User: This site on a DUF5615 domain-containing protein from Betaproteobacteria sets a helix beside a strand and mixes nonpolar side chains with charged ones. How does a minibinder cover such a surface while compensating the polar groups it takes out of water?

Target sequence: MRLLVDNQLPAALARWLSSKQLCAAHVTDVGLADASDSEIWRHAREESLVIVTKDDDFRILANHQRSIPPQVVWVRLGNCRKQALFTAFDSVLPQLIEALEAGESIVEIR

Starting minibinder, 75 residues: SKEIRRRIRELVERIVREYGSLSLEEFRSAAAKEFRLFLKQLNKEQGIGHFYIDVEYAQLFLSLLSAAIKRIYGQ

Modelled complex:
């Protein structure tokens, strides 16, 4: 699986996910920093990516399409420091990986 | 909720009984699948139309699972 972290999450999250031996990039790494949600969605569909986002718009798109790719990880942890974000992701990472490998189109973390 | 936390504790006890004789790798894999199924059922009971992971429940599960792993495998 290949993860694409969108603009509203820190690039450090993509680096943290990579340190856990996942294939992850931030939209700024791939020239999509100024891309619309529609452009990011199309790119993720074409490249079979998992979008990691705080934005409800990607969850809404995934719910309407009801198929993969792309998959959406919807982060609802509120405003938190990067360390709290990493701690939360660390505690859910086994379940997140299992759900994505099982083909869940939307995985919410709250 | 206290009820969901009780169900998580019972789930870990069942995982230990059913899978505790497997290798550590197989045990971790079985535990992850069982917890995913537990969360899917919980989401269904709550009328939620997609998969979600509650961080506090995941933390409880992993804490209990880590303790079980130390007892069974010494890690």
């Amino acid at each position: 699986m290949r993860l694409l972290v969108d603009n509203q999450l820190p690039a450090a999250l993509a680096r943290w996910l990579s340190s856990k031996q996942l294939c992850a990039a931030h939209v700024t790494d791939v020239g999509l920093a100024d891309a619309s949600d529609s452009e990011i969605w199309r790119h993720a569909r074409e490249e079979s990516l998992v979008i990691v986002t705080k934005d409800d718009d990607f969850r809404i798109l995934a719910n309407h399409q009801r198929s993969i790719p792309p998959q959406v990880v919807w982060v609802r942890l509120g405003n938190c420091r990067k360390q709290a974000l990493f701690t939360a992701f660390d505690s859910v990472l086994p379940q997140l990986i299992e759900a994505l490998e099982a083909g869940e189109s939307i995985v919410e973390i709250r | 909720s206290k009820e969901i936390r009780r169900r998580i504790r019972e789930l870990v006890e069942r995982i230990v009984r059913e899978y505790g004789s497997l290798s550590l790798e197989e045990f971790r894999s079985a535990a992850a699948k069982e917890f995913r199924l537990f969360l899917k059922q919980l989401n269904k009971e709550q009328g939620i139309g997609h998969f979600y992971i509650d961080v506090e429940y995941a933390q409880l599960f992993l804490s209990l699972l880590s303790a079980a792993i130390k007892r069974i495998y010494g890690q």

Expert: The starting design pairs a short strand with the target's strand, through backbone hydrogen bonds to target Glu108 and Arg110. Two binder helices meet the target stretch from Ala88 to Glu104. Every structure and binding outcome here comes from computation rather than experiment. Each mutant is compared with the parent, meaning the best design so far.

User: Is I53W+L62D likely to gain or lose affinity for the target?

Expert: It is predicted to lose a great deal. In the parent, binder Ile53 nestles among target Val92, Gln95, Leu96 and Val107, while binder Leu62 rests on target Ser91. The mutant cannot be placed reliably on the target. Tryptophan may be too bulky, or aspartate costly to pull from water, but the pair does not separate these effects.

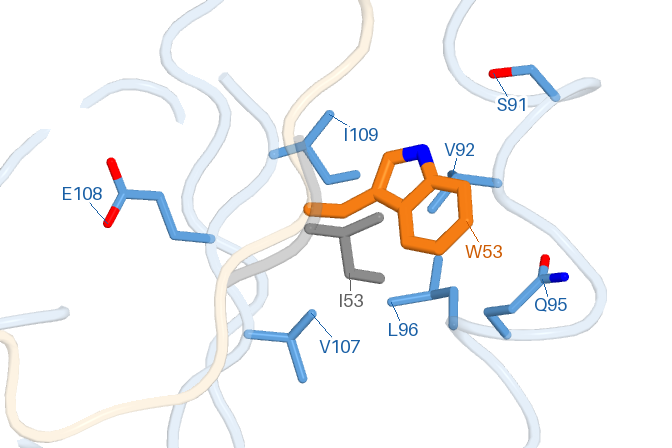
I53W is shown with target Val92, Gln95, Leu96 and Val107, with the old side chain gray, the new one orange and target residues blue. Here and below, any dashes link polar atoms that lie close in one sampled model; the text follows the consensus of the predictions, so the two can differ.

User: How should F35A+Q59Y rank against the parent?

Expert: Above it in predicted binding, so it becomes the parent. Binder Phe35 lies against target Gln95 and binder Gln59 against target Ser91, whereas their replacements only graze those partners. Binder Leu62 gains target Pro94, and binder Phe51 loses target Val107. These contacts do not readily explain the improvement.

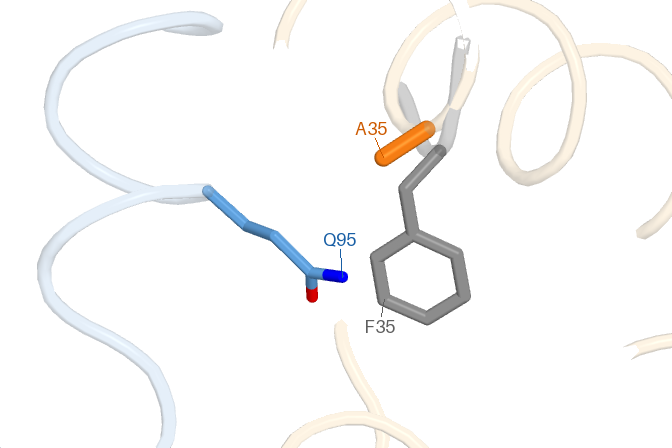
F35A is shown beside target Gln95.

User: F51Y+V55I would impair recognition of the target: true or false?

Expert: True, recognition is predicted to suffer. On the binder strand, Tyr51 adds contact with target Val107 but lacks the backbone hydrogen bond to target Ile106. At the start of the binder's third helix, Ile55 trades target Val92 for Leu77, Ile109 and Arg110. The larger side chains may shift the strand pairing, though neither can be blamed alone.

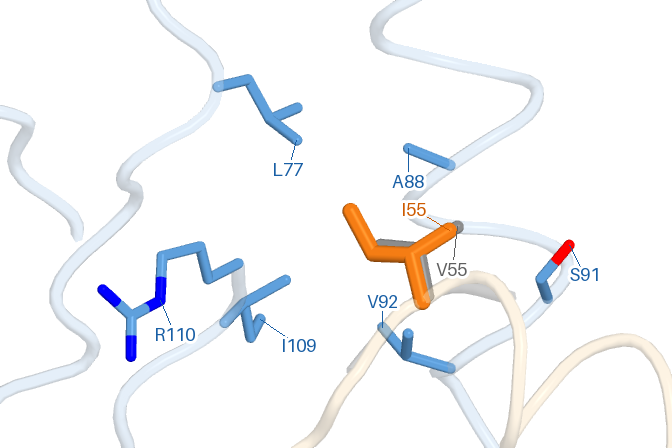
V55I is shown among target Leu77, Ala88, Val92, Ile109 and Arg110.

User: Is R36Y likely to raise or lower affinity?

Expert: It is predicted to raise it, and the mutation is carried forward. Arg36, on the binder's second helix, touches target Ala102 and forms a salt bridge with target Glu98. Tyrosine gives up the bridge but keeps both contacts, adds target Ala99 and hydrogen-bonds to target Glu104. Its ring plausibly suits the small alanines while its hydroxyl satisfies the acid.

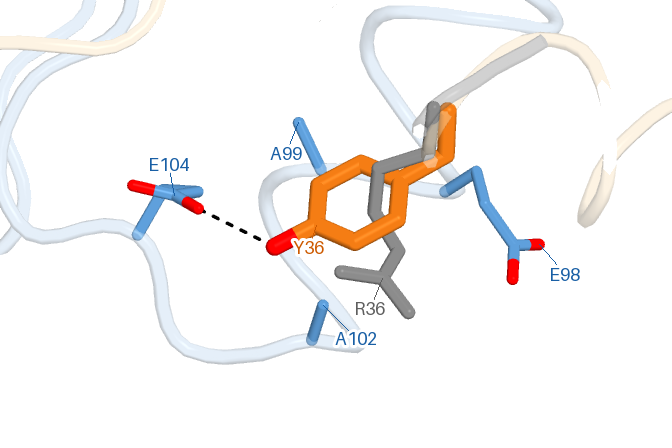
R36Y is shown with target Glu98, Ala99, Ala102 and Glu104.

User: Where does I53W+D54W rank against the parent?

Expert: Far below it in predicted binding. The parent tucks Ile53 between the target's helix and strand, while its Asp54 only brushes target Arg110. With two tryptophans, no dependable bound arrangement emerges. Crowding at binder position 53 would fit both mutants containing I53W, although each carries a second mutation.

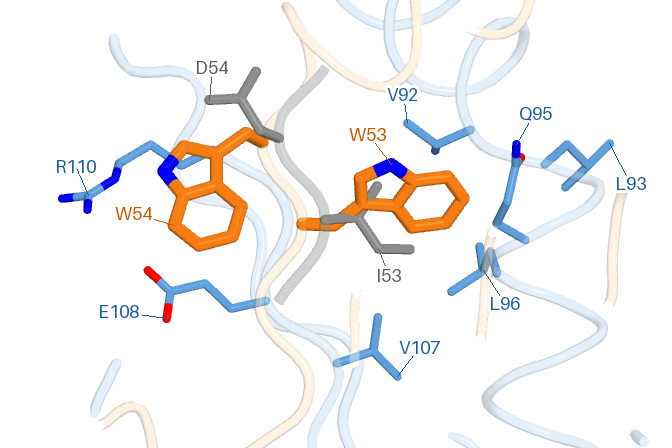
I53W+D54W is shown with target Val92, Leu96, Val107 and Arg110.

User: Is it true or false that D54L+L62Q would impair recognition?

Expert: False; predicted recognition stays steady, and the parent is kept. Binder Leu54 leans on target Arg110 more than the aspartate does, and binder position 62 exchanges its contact with target Ser91 for one with Pro94. Both positions seem able to accept a change in polarity, at least together.

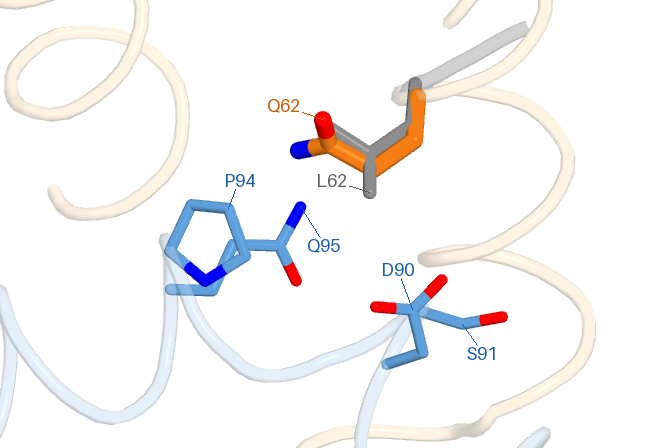
L62Q is shown near target Ser91, Pro94 and Gln95.

User: Would I53T+F61L gain or lose affinity?

Expert: It is expected to lose heavily, and its modelled placement is too uncertain to read contacts from. In the parent, Phe61 hardly reaches target Gln95, while Ile53 fills a largely nonpolar pocket. Threonine might underfill that pocket and bury a hydroxyl, though F61L could also contribute.

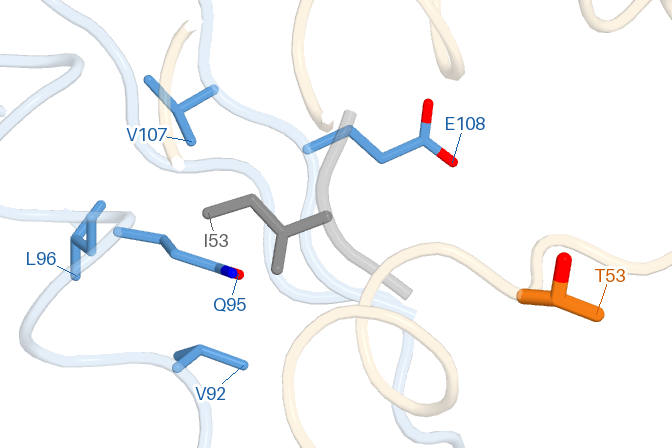
I53T, laid onto the parent's pose, is shown with target Val92, Gln95, Leu96 and Val107.

User: How does H50L+A58N compare with the parent?

Expert: Its predicted binding is much weaker. In the binder loop, His50 touches target Ile106 and hydrogen-bonds to target Glu108. Leucine loses that bond while reaching target Arg59 and Trp74. On the binder's third helix, Asn58 keeps alanine's contact with target Val92 and adds a hydrogen bond to the backbone of target Ser91. The lost bond or crowding at position 58 may outweigh these additions.

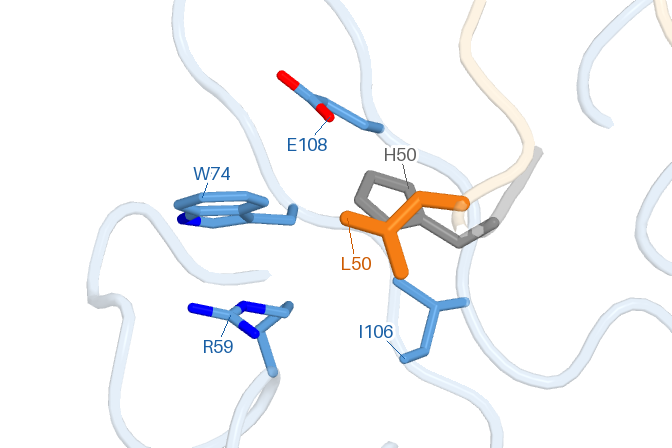
H50L is shown with target Arg59, Trp74, Ile106 and Glu108.

User: True or false: F51P would impair recognition?

Expert: False; it is predicted to hold, so the parent stays. Proline has no backbone NH, and the hydrogen bond to target Ile106 disappears, while the one to target Glu108 survives. Contact with target Ala99 also goes, as does the salt bridge from binder Lys40 to target Glu104. New contacts, including a backbone hydrogen bond from binder Ala35 to target Gln95, may compensate.

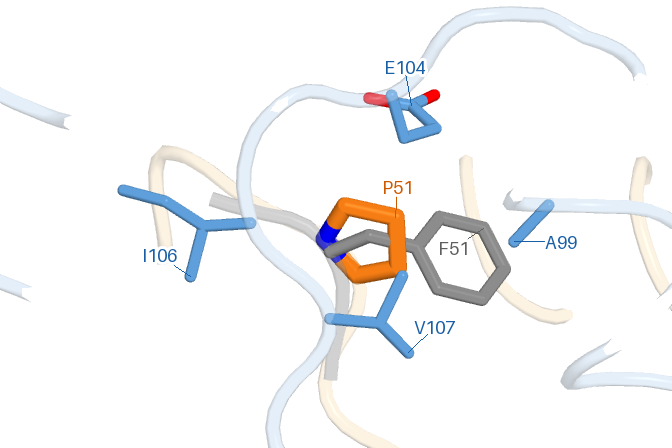
F51P is shown with target Ala99, Glu104, Ile106 and Val107.

User: Is F51M likely to gain or lose affinity?

Expert: Neither, by prediction, and Phe51 stays in the binder. Methionine loses target Ala99 but still touches target Glu104 and Val107 and preserves the backbone pairing. An aromatic ring appears dispensable here.

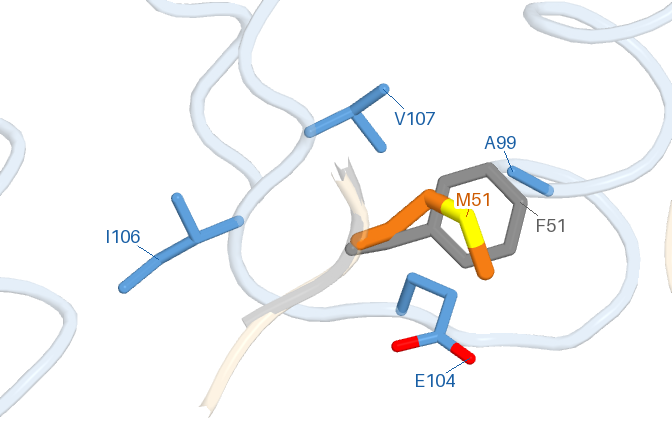
F51M is shown with target Ala99, Glu104, Ile106 and Val107.

User: How should F51K+A58K be ranked?

Expert: Far below the parent in predicted binding, with no trustworthy docked structure. In the parent, Phe51 covers target Ala99, Glu104 and Val107, and Ala58 sits against target Val92. Long, charged side chains probably suit these mostly nonpolar surroundings poorly, though the share of each lysine is unknown.

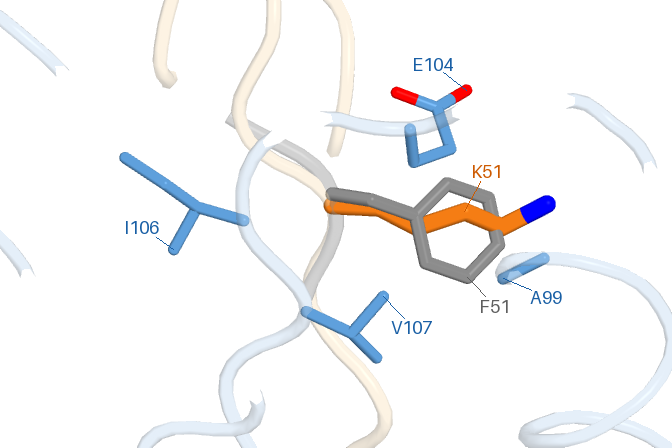
F51K is shown with target Ala99, Glu104, Ile106 and Val107.

User: I48M+Y52W would impair recognition: true or false?

Expert: False; modelled recognition is about the same, and neither mutation is kept. Binder Ile48 has no consistent partner, and methionine in that loop only skims target Glu108 and Arg110. Binder Trp52 lies on those same residues just as tyrosine does, so the larger ring seems to add little.

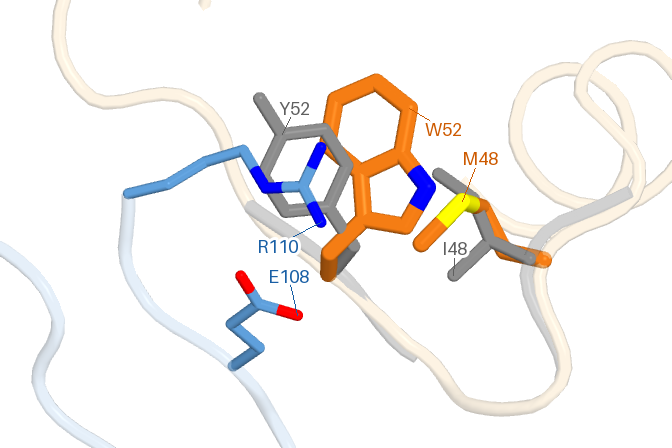
I48M+Y52W is shown beside target Glu108 and Arg110.

User: Does F61Y stand to gain or lose affinity?

Expert: Predicted affinity holds, leaving the parent in place. Either ring on the binder's third helix makes only glancing contact with target Gln95, so the added hydroxyl presumably has little to engage.

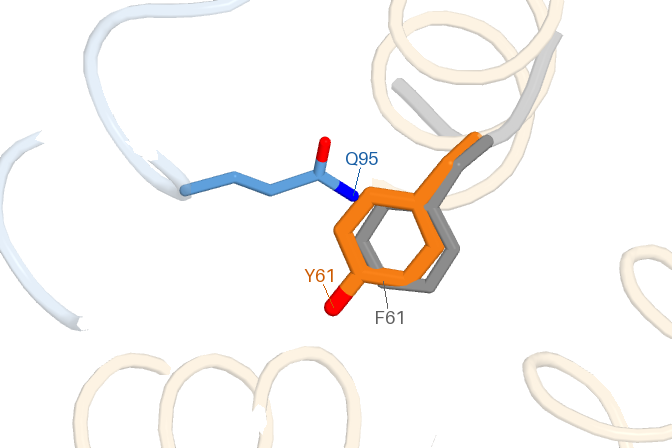
F61Y is shown near target Gln95.

User: Where does Y36V fall relative to the parent?

Expert: Below it in predicted binding. Binder Val36 keeps target Glu98 and Ala99 and adds Gln95, but loses target Ala102 and the hydrogen bond to Glu104. Although binder Lys33 now meets target Glu98, valine seems too short to span this patch as tyrosine does.

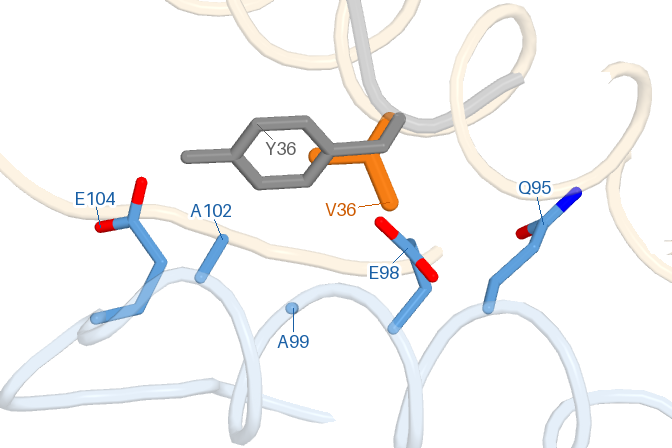
Y36V is shown with target Gln95, Glu98, Ala99, Ala102 and Glu104.

User: True or false: Y59Q would impair recognition?

Expert: False; computed recognition stays level, and the binder retains Tyr59. Glutamine turns a faint contact with target Ser91 into a closer, hydrogen-bonded one, perhaps merely replacing a bond to water. Because this reversal matters so little, F35A probably accounts for the earlier gain from F35A+Q59Y.

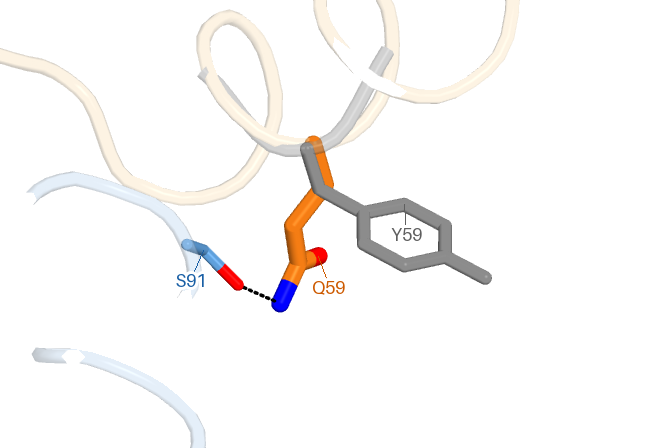
Y59Q is shown beside target Ser91.

User: Is Y36R+Y52T likely to gain or lose affinity?

Expert: It is predicted to gain, and it becomes the parent. Binder Arg36 recovers its salt bridge with target Glu98 while giving up target Ala99 and Glu104. Binder Thr52 keeps tyrosine's contacts with target Glu108 and Arg110 and adds a hydrogen bond to Glu108. Nearby, binder His50 settles against that glutamate, and binder Asp54 forms a salt bridge with that arginine.

This mutant differs from the earlier F35A+Q59Y parent only by Y52T, which points to threonine as the useful change. It favors strands and may leave its neighbors room to reach the target's charges.

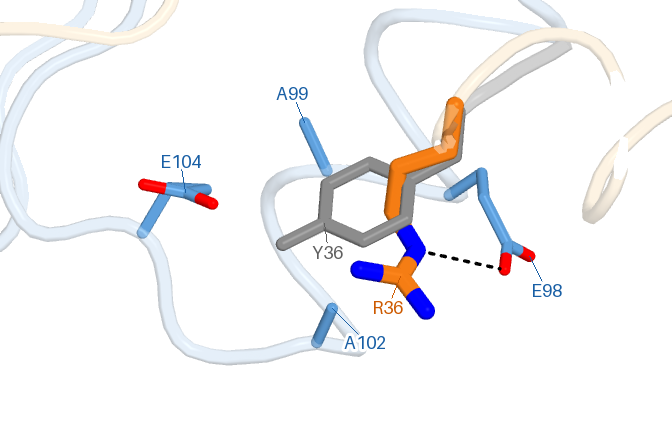
Y36R is shown with target Glu98, Ala99, Ala102 and Glu104.

User: How should A58L+F61Y rank against this parent?

Expert: Far below it in predicted binding. Binder Leu58 adds target Gln95 to alanine's contact with Val92, while binder Tyr61 drifts from Gln95. Binder Ile53 loses target Leu96, and binder Ala32 loses target Glu98. Since F61Y alone is neutral in the previous parent, leucine is the likelier cause, perhaps wedging the surfaces apart.

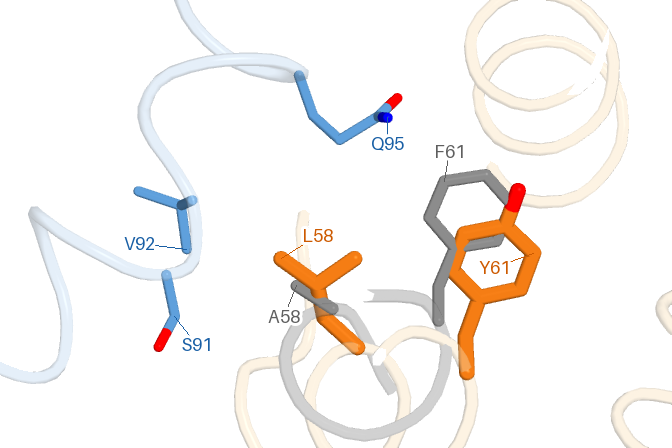
A58L+F61Y is shown with target Ser91, Val92 and Gln95.

User: A35H+F51K would impair recognition: true or false?

Expert: True, and the predicted loss is large. Binder Ala35 sits against target Gln95 in this parent, but histidine scarcely meets it. Binder Lys51 keeps phenylalanine's contacts, adding target Val107 and a backbone bond to Ile106. However, binder Ala32, Arg36 and Lys40 lose their links to target Glu98, Ala102 and Glu104, respectively. Either mutation could be displacing the binder's second helix.

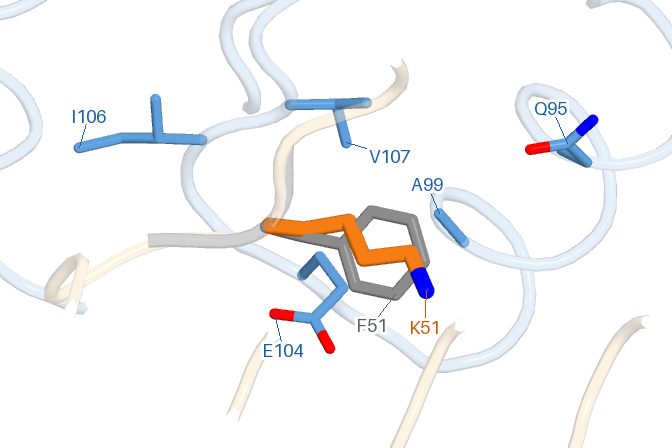
F51K is shown with target Gln95, Ala99, Glu104, Ile106 and Val107.

User: Would R36H+F61A gain or lose affinity?

Expert: Neither; affinity is expected to hold, and the parent stays. Binder His36 loses the salt bridge with target Glu98 but adds target Ala99 and a hydrogen bond to Glu104, possibly an even trade. Binder Ala61, like phenylalanine, only grazes target Gln95.

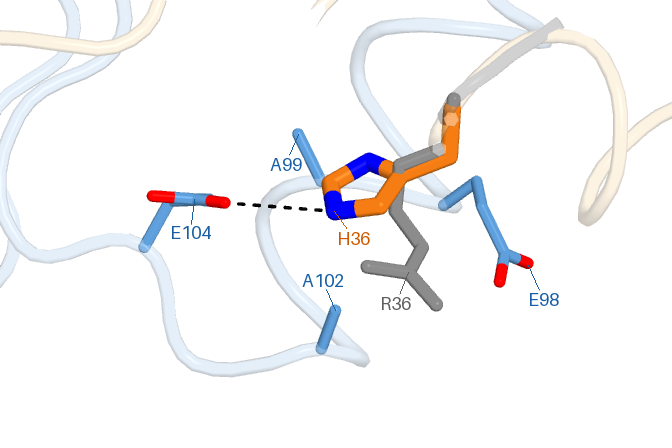
R36H is shown with target Glu98, Ala99, Ala102 and Glu104.

User: Which design is best overall?

Expert: The one carrying F35A+Y52T+Q59Y, with binder position 36 back at arginine. Its predicted binding is far better than the start's, and its interface is modelled with confidence.

Final sequence: SKEIRRRIRELVERIVREYGSLSLEEFRSAAAKEARLFLKQLNKEQGIGHFTIDVEYAYLFLSLLSAAIKRIYGQ

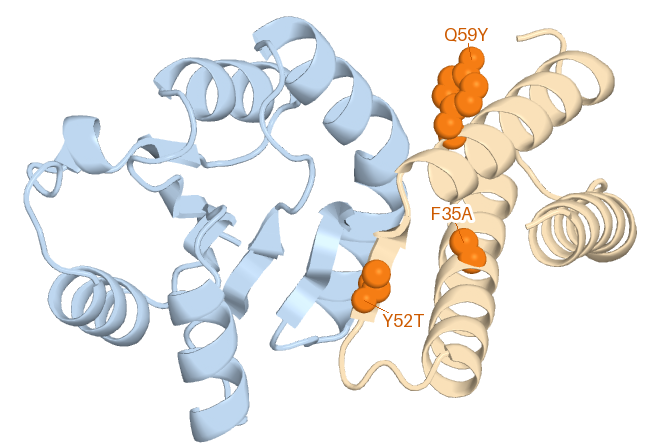
The whole final complex is shown with the target pale blue, the binder pale orange and the side chains that differ from the start as orange spheres.

User: What does this target want from a binder?

Expert: The predictions favor a strand paired with the backbone of target Glu108 and Arg110, placing binder Ile53 against target Val92, Leu96 and Val107, with a small Ala58 alongside. Every mutant with tryptophan or threonine at 53, or a larger residue at 58, fares far worse, though always with a second mutation present.

Facing the charges on the target strand, they favor polar partners in binder His50, Thr52 and Asp54. On the binder's second helix, they favor alanine at 35 and a side chain at 36 that reaches target Ala102 and engages a glutamate. Tyrosine beats arginine there in a direct comparison, and valine falls short of tyrosine.

Binder position 51 accepts nonpolar phenylalanine, methionine or proline, whereas lysine and tyrosine appear only in losing pairs. Positions 59 and 61 look permissive. Above all, the predictions argue against adding bulk or polarity at binder positions 53 and 58, even when it brings new contacts.